# Fitting a minibinder to the DM10 domain of EF-hand domain-containing family member C2

This site on the DM10 domain of zebrafish EF-hand domain-containing family member C2 posed a problem of mixed chemistry. Aromatic and aliphatic side chains lay among acids and glutamines, spread over loops, strands and helices. A binder had to cover the nonpolar surface without stranding polar groups away from water or a partner.

Target sequence: VSNVLRFVGKMLTDSPVDKERVFIICFYLTDDTIAVFEPPQRNSGVIGGKFLERGRVKKPGQELFKSEMSEYFTAQDLYVGAHLLLNSQPFQLVDADDFTFSYMEQHA

Starting minibinder, 85 residues: SEREEVMAFLRRFGREHPEALVRLAREIAREDAESGPFIREVMEATAGLSPRKQAAVFLFPARNKGQFGLLRRLARRARRYLRAQ

Predicted structure:
Amino acid sequence: VSNVLRFVGKMLTDSPVDKERVFIICFYLTDDTIAVFEPPQRNSGVIGGKFLERGRVKKPGQELFKSEMSEYFTAQDLYVGAHLLLNSQPFQLVDADDFTFSYMEQHA
Amino acid sequence: SEREEVMAFLRRFGREHPEALVRLAREIAREDAESGPFIREVMEATAGLSPRKQAAVFLFPARNKGQFGLLRRLARRARRYLRAQ
């Protein structure tokens, strides 16, 4: 879908089991919502599934007290290297699909 | 405006000279304490990507997170690089 930015995310964790997990973070340009899916991993026994239902995600902490502007993530907050708090777990975005890279090139 | 001119130049430079853009950003990271942590984090996260993808990923958040001082310095170095070609 041409209106979805897709990233690969990894949990920021000391857990050896969780370090193997891989997540797909979808940002929907139409309504600024995020969904997170964990694909199954046959070789590691990860079953996968929906990690976070599609919805708007608030940015962490102190930003809630600073502004009347949106405190939710927008497209410009999402890039490879960014840190997100998703379902109360910290993640780093580590890759993206070709459309998402093209989006970032065009909107830089 | 200066901002728009700098970004237009850097987008073109990143398309035409992505390896150079990445190298110049790393040089600034070693020299600038204010922007260095941002640059190192993005470059570390993207180390497995092609230079073209690294350049694209770097410029997008740098513009959007108010890193204009960094972008101005990067543009100055990129112009010097082109003069030396």
């Amino acid at each position: 879908v041409s209106n979805v930015l897709r990233f690969v995310g990894k949990m920021l964790t000391d857990s050896p089991v969780d370090k193997e997990r891989v997540f797909i973070i979808c940002f929907y340009l139409t309504d600024d919502t995020i969904a997170v899916f964990e694909p199954p991993q046959r070789n590691s026994g990860v079953i996968g599934g929906k990690f976070l239902e599609r919805g708007r995600v608030k940015k962490p902490g102190q930003e809630l007290f600073k502004s009347e502007m949106s405190e939710y993530f927008t497209a410009q907050d999402l890039y490879v290297g960014a840190h997100l708090l998703l379902n109360s777990q910290p993640f780093q975005l580590v890759d993206a699909d070709d459309f998402t890279f093209s989006y970032m090139e065009q909107h830089a | 405006s200066e901002r728009e001119e700098v970004m237009a130049f850097l987008r073109r430079f990143g398309r035409e000279h992505p390896e150079a853009l990445v190298r110049l950003a790393r040089e600034i990271a070693r020299e600038d304490a204010e922007s260095g942590p941002f640059i190192r984090e993005v470059m570390e996260a993207t180390a497995g990507l092609s230079p073209r993808k690294q350049a694209a990923v770097f410029l997008f958040p740098a513009r959007n997170k108010g890193q204009f001082g960094l972008l101005r310095r990067l543009a100055r170095r990129a112009r010097r690089y082109l003069r030396a070609q």

All structures and outcomes here were computed, and none was measured. Residues belong to the binder unless marked as the target's.

In the starting model, helix 4 supplied most of the interface. V57 lay against target V80, F101 and M104, while F60 reached across target Q76, M104, H107 and their neighbours. R52 and K53 formed salt bridges to target E105 and D98, respectively.

## 1. A45P and R83A

Computed against the starting design, A45P with R83A was positive for binding. In the loop before helix 4, A45 had only grazed the target, whereas proline rested on target strand residues Q92 and V94. Its ring plausibly added nonpolar contact while stiffening the loop. Position 83, in helix 5, made no lasting contact before or after. Both edits were carried forward.

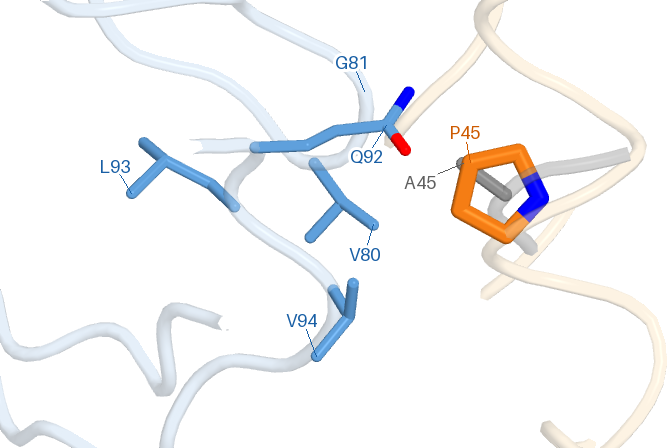
A45P beside target V80, G81, Q92 and V94, with the old side chain gray, the new one orange and target residues blue. Dashes in these pictures mark polar contacts in a single prediction; a bond that most other predictions lack is treated as absent in the text.

## 2. M7V and P45N

Edited by M7V and P45N, the binder was predicted to bind less strongly. Valine in helix 1 lost methionine's faint touch on target A108. N45 met target G81 and hydrogen-bonded to target Q92, but left target V94. Trading nonpolar packing for a polar bond may have been costly, though either edit could have been responsible.

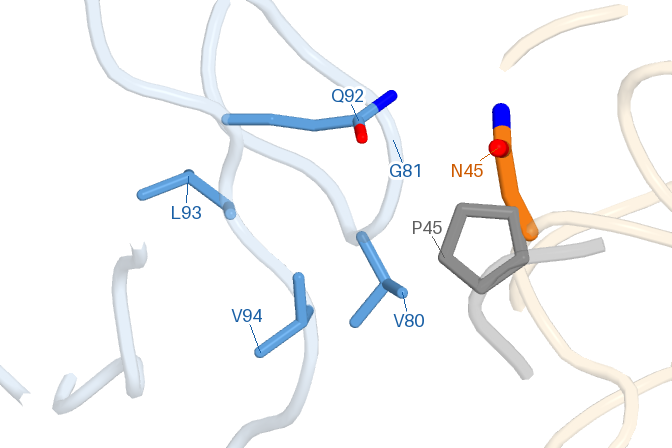
P45N beside target G81, Q92 and V94.

## 3. R11K and V42W

The R11K and V42W variant's modelled grip was looser than before. R11, in helix 1, had hydrogen-bonded to the backbone of target A108, and V42, in helix 3, had leaned on target Y79. The variant could not be placed reliably, so lysine's shorter reach and tryptophan's bulk remained only possible causes.

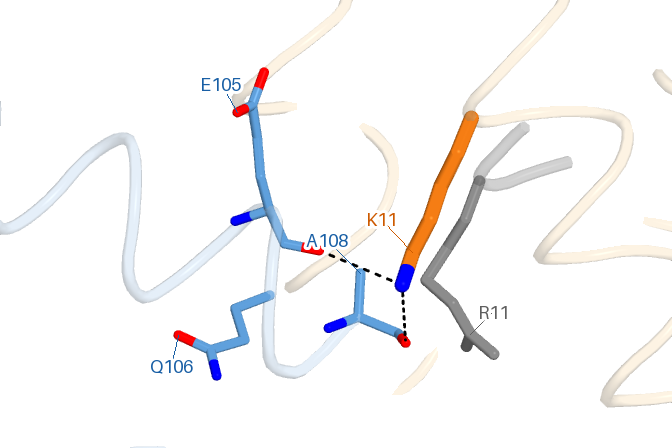
R11K with target E105, Q106 and A108.

## 4. P45A

In the P45A variant, the binder's predicted hold was weaker. Packing against target Q92 and V94 faded to glancing contact, and the R52 and K53 salt bridges disappeared. Because A83 stayed in place, this reversion isolated the proline and supported its role in the first gain.

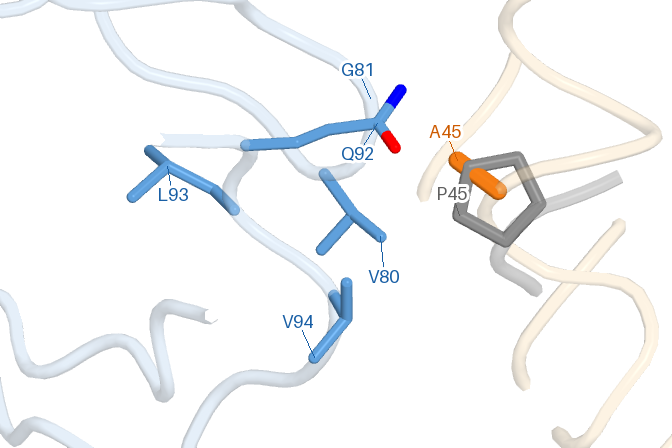
P45A near target V80, Q92 and V94.

## 5. V42S and L59T

The model estimated that V42S with L59T left binding about the same. Serine gave up the contact with target Y79, while T59 in helix 4 exchanged leucine's brush with target A108 for a hydrogen bond to target E105. The binder shifted, and R11 moved from target A108 to E105. Gains and losses may have cancelled, and neither edit was kept.

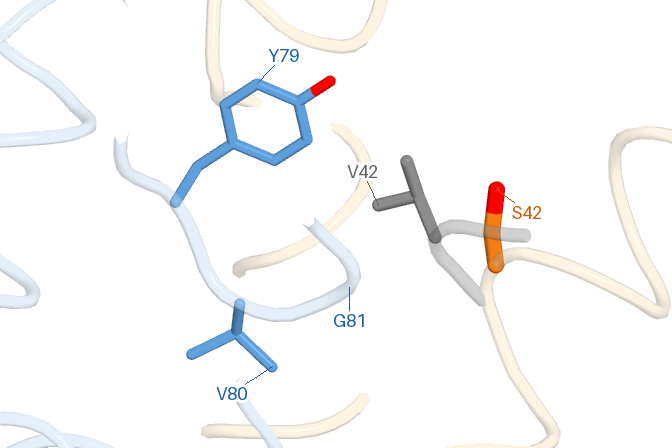
V42S with target Y79, V80 and G81.

## 6. P45L and N64Q

Computed against the best design so far, P45L with N64Q was negative for binding. Leucine still covered target Q92 and V94, but neighbouring T46 lost target V80, perhaps because the loop lacked proline's constraint. In helix 4, Q64 hydrogen-bonded to the side chain of target Q76, where asparagine had bonded to the backbone. The two effects could not be separated.

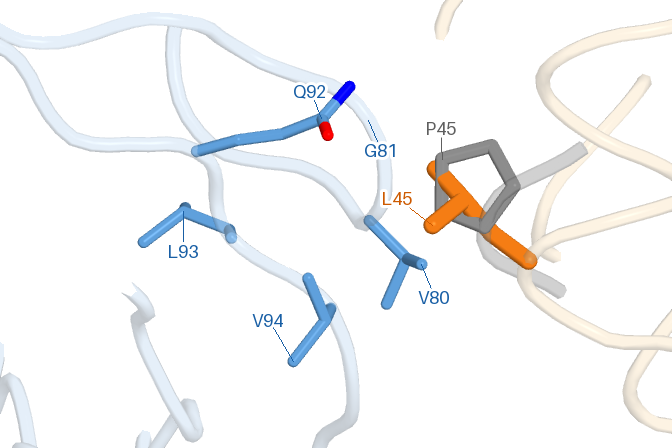
P45L beside target V80, Q92 and V94.

## 7. G69P

With G69P, the binder was expected to bind less strongly. Neither residue at this helix 5 position made sustained contact, and K65 even gained a salt bridge to target D77, so the contacts did not explain the loss. Proline may have strained the local backbone.

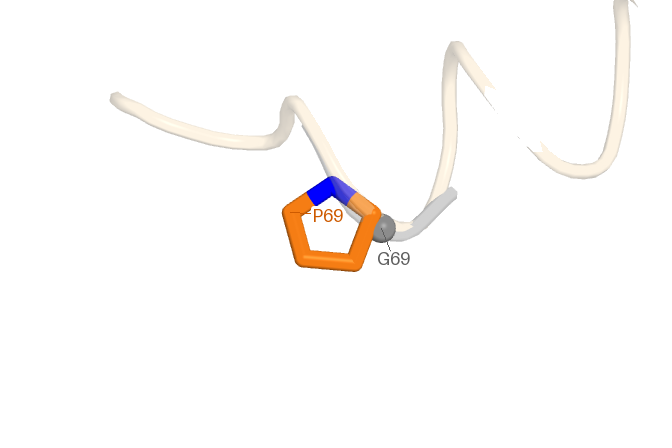
G69P, with no target residue close enough to be drawn.

## 8. E41A and R63V

The E41A and R63V variant had a looser predicted grip. In helix 3, E41 had only skimmed the target, and A41 made a backbone hydrogen bond to target Q92. In helix 4, valine lost R63's packing and hydrogen bond to the backbone of target A108. That seemed the likelier cost, since valine's short side chain has no donor.

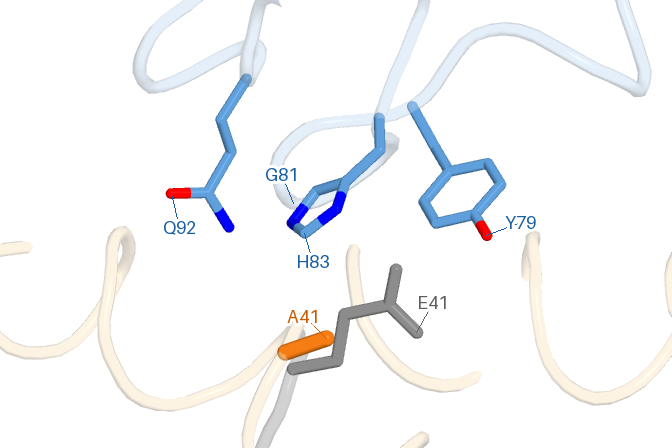
E41A near target G81, H83 and Q92.

## 9. F60I and K65L

In the F60I and K65L variant, the computed hold was far weaker, and no dependable binding arrangement emerged. F60 had nestled among target Q76, Y79, Y103, M104, H107 and A108, while K65, further along helix 4, had lain against target Y79. Isoleucine probably could not fill the ring's space, although losing the lysine may also have mattered.

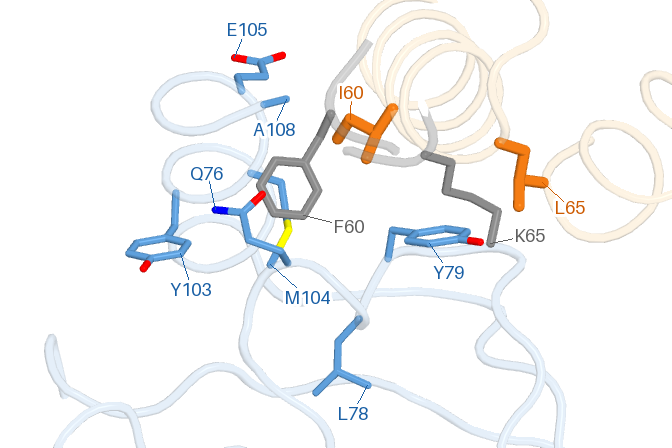
F60I and K65L with target Q76, Y79, Y103 and M104.

## 10. E41T and R52H

The model estimated that E41T with R52H diminished binding. Threonine stayed as peripheral as glutamate had been. Histidine, shorter than arginine and mostly neutral, lost the salt bridge to target E105, and neighbouring K53 let go of target D98 and F101. This suggested that the start of helix 4 had loosened.

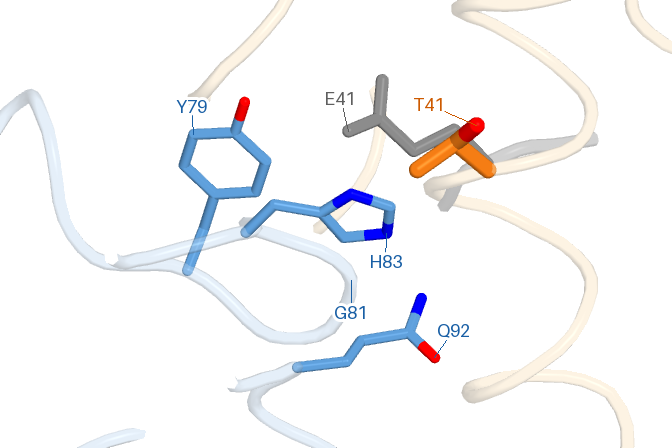
E41T near target G81, H83 and Q92.

## 11. P45S and R63L

P45S with R63L was computed to be strongly negative for binding. The edits removed both the proline on target Q92 and V94 and the arginine bonded to the backbone of target A108. Losing separate footholds together may have compounded the damage, but the new contacts were too uncertain to read.

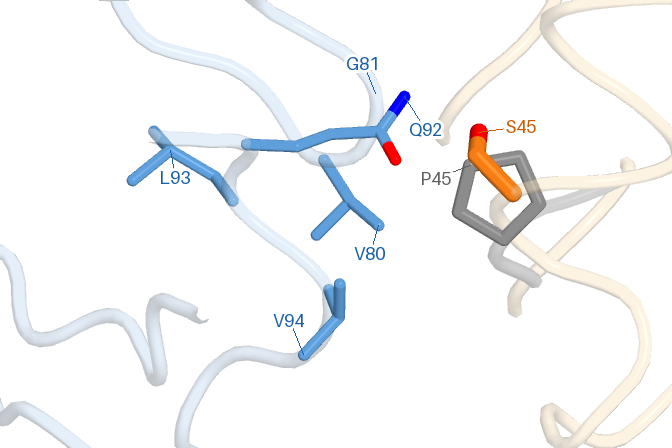
P45S with target V80, Q92 and V94.

## 12. L49W

Edited by L49W, the binder was predicted to bind more strongly. In the loop before helix 4, leucine had packed only against target F101, whereas tryptophan also reached target V80 and D95. The broad indole apparently suited this nonpolar patch with a polar edge. E41 gained contacts with target Y79, G81 and H83, though the R52 and K53 salt bridges went. W49 was carried forward.

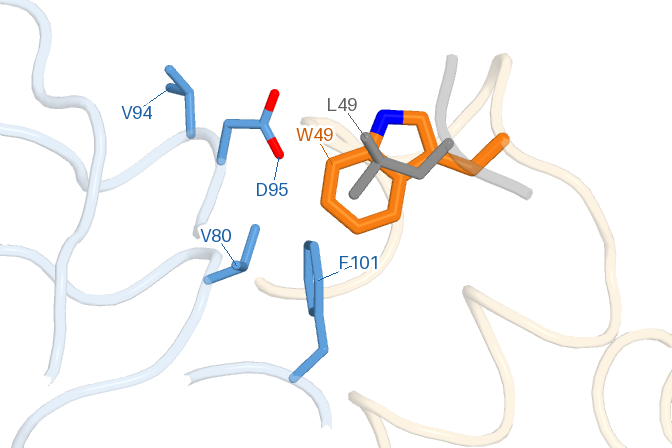
L49W with target V80, V94, D95 and F101.

## 13. N64R

The N64R variant's computed grip was looser than that of the best design so far. Arginine kept asparagine's contact with target Q76 and added packing and a hydrogen bond to the backbone of target H107. However, F60 lost target Q76, and R11 no longer packed against target A108. The long side chain may have won its contacts at other residues' expense.

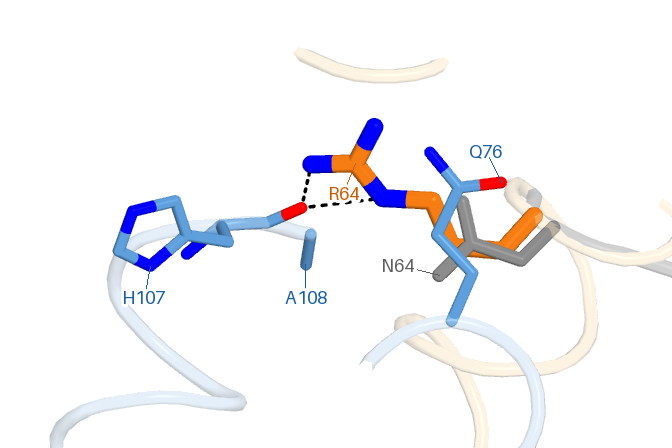
N64R beside target Q76, H107 and A108.

## 14. P61R and K65D

With P61R and K65D, the predicted hold was much weaker, and the binder's placement was uncertain. Both original helix 4 residues had rested on target Y79, and K65 had paired with target D77. Aspartate could have repelled that acid, while arginine may have crowded the tyrosine.

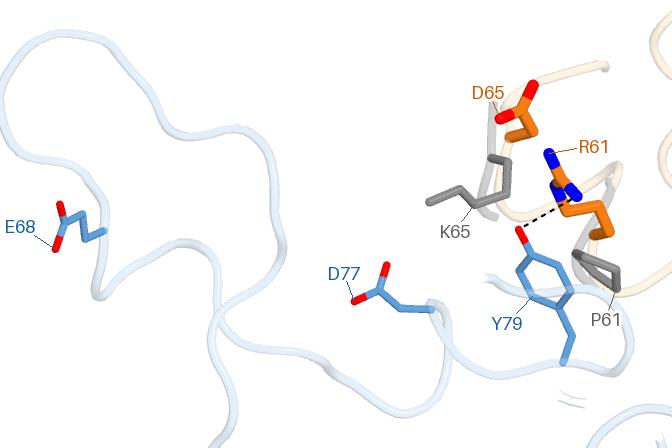
P61R and K65D with target E68, D77 and Y79.

## 15. P45S and N64Q

The model estimated that P45S with N64Q greatly diminished binding. P45 had by now settled on target V80 and V94, and N64 on target Q76. The variant gave no trustworthy complex to inspect, but a small polar serine plausibly sacrificed both packing and loop stiffness.

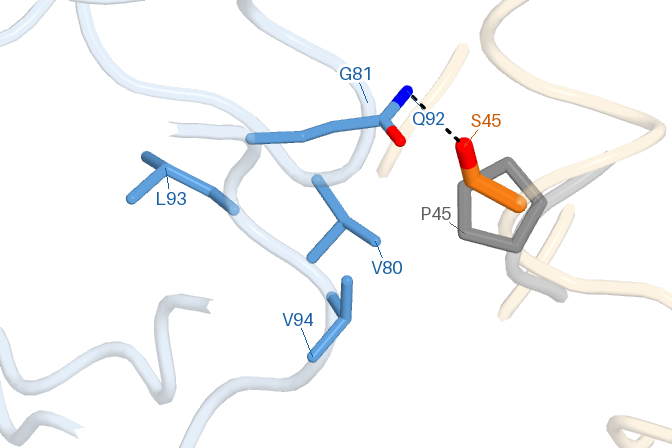
P45S near target V80, G81 and V94.

## 16. P45A and P61V

Computed against the best design so far, P45A with P61V was negative for binding. Alanine lost target V94 and only brushed target V80 and G81, while V61 kept proline's contact with target Y79. Since P45A alone had hurt earlier, it was the likelier cause.

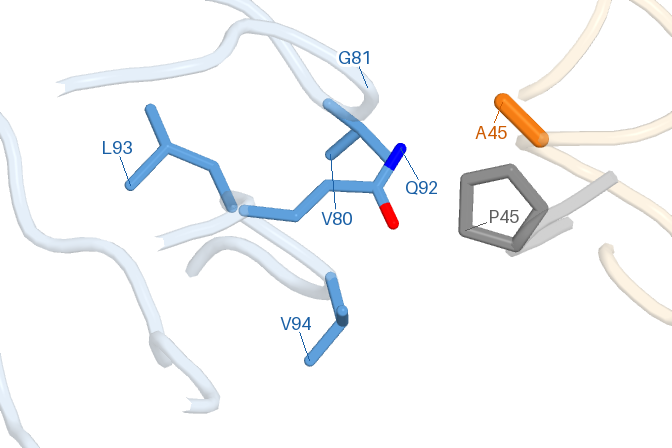
P45A beside target V80, G81 and V94.

## 17. W49F

With W49F, the binder was expected to bind about as strongly. Phenylalanine retained target D95 and F101 but fell short of target V80, while F60 picked up target Y79. A smaller aromatic ring thus seemed to supply most of the advantage over leucine. Tryptophan stayed.

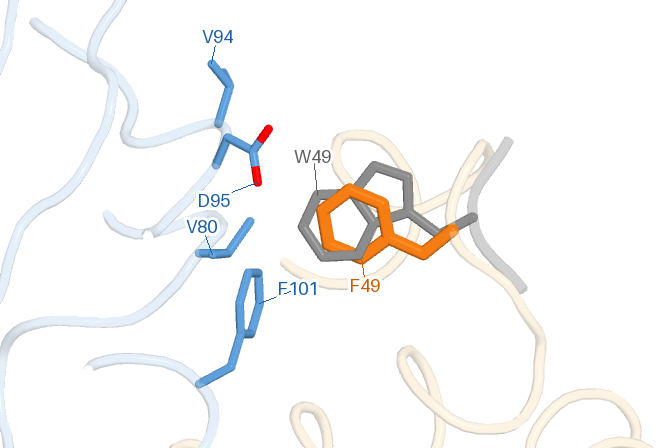
W49F with target V80, V94, D95 and F101.

## 18. F60I and N64S

The F60I and N64S variant's modelled grip was far looser, with no credible docked position. F60 had spanned target Q76, Y103, M104, H107 and A108, and N64 had also touched target Q76. Shrinking both probably hollowed out the interface. This echoed variant 9, although F60I was not isolated in either.

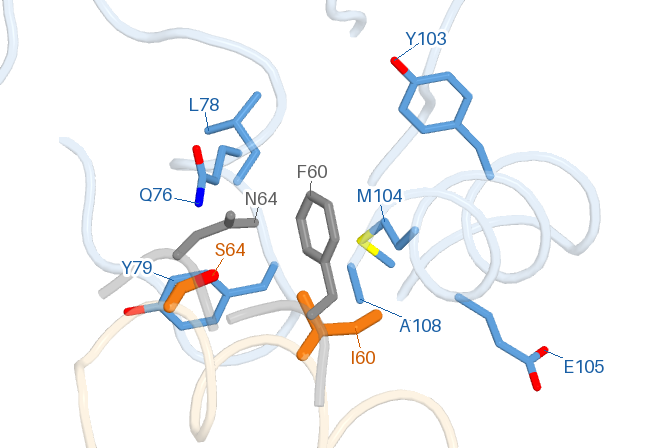
F60I and N64S with target Q76, Y103, M104 and A108.

## 19. P61V and N64Q

In the P61V and N64Q variant, the predicted hold was far stronger, and both edits were kept. V61 still met target Y79 and Q64 still met target Q76, so their partners alone did not explain the gain. Elsewhere, W49 reached target V94 and R52 regained target E105, while E41 lost contacts.

Valine restored a backbone NH within helix 4 and may have let it seat better, while glutamine offered extra reach. Neither edit was tested alone. Each had previously appeared only alongside a replacement of P45, which may have masked a benefit.

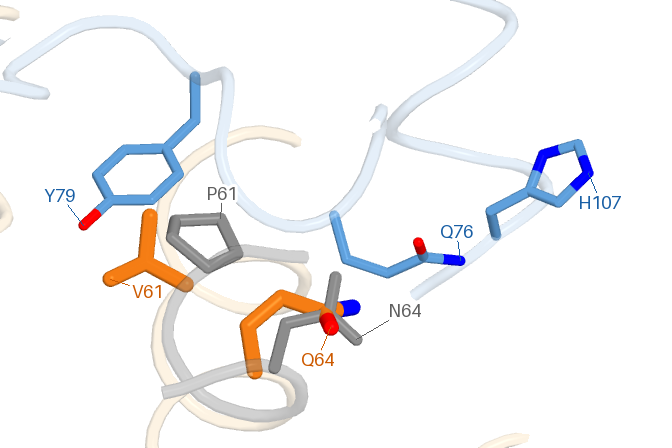
N64Q and P61V with target Q76, Y79 and H107.

## What the target wanted from a binder

Variant 19 was the best overall, carrying A45P, L49W, P61V, N64Q and R83A. Its interface was confidently modelled, and its predicted binding was far better than the starting design's.

Final sequence: SEREEVMAFLRRFGREHPEALVRLAREIAREDAESGPFIREVMEPTAGWSPRKQAAVFLFVARQKGQFGLLRRLARRARRYLAAQ

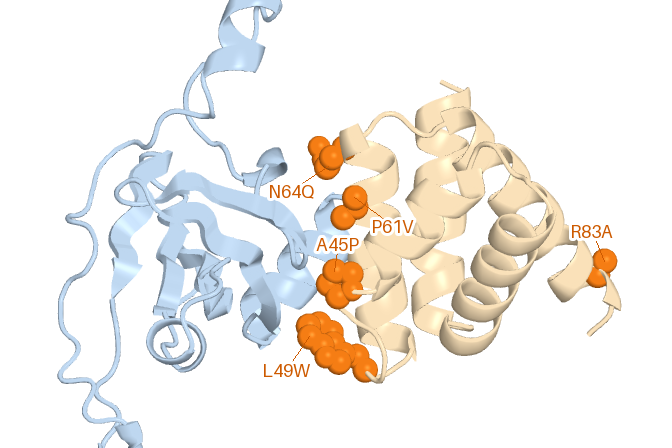
The final complex, with the target pale blue, the binder pale orange and side chains that differ from the start as orange spheres.

The predictions favored an interface carried by helix 4 and the loop before it. In the loop, they preferred proline at 45, beside the target's strands, and an aromatic ring at 49, against target D95 and F101. On the helix, they favored keeping F60 against target Q76, Y79, M104 and H107, and pairing valine at 61 with glutamine at 64 over target Y79 and Q76.

At the rim, the predictions supported keeping arginines at 11 and 63 for the backbone of target A108, and at 52 for target E105, though that evidence came from paired edits. They disfavored replacing P45, putting arginine at 64 or proline at 69, and combinations that shrank F60 or placed arginine at 61 with an acid at 65. Overall, they rewarded well-fitted nonpolar packing more consistently than added hydrogen bonds or salt bridges.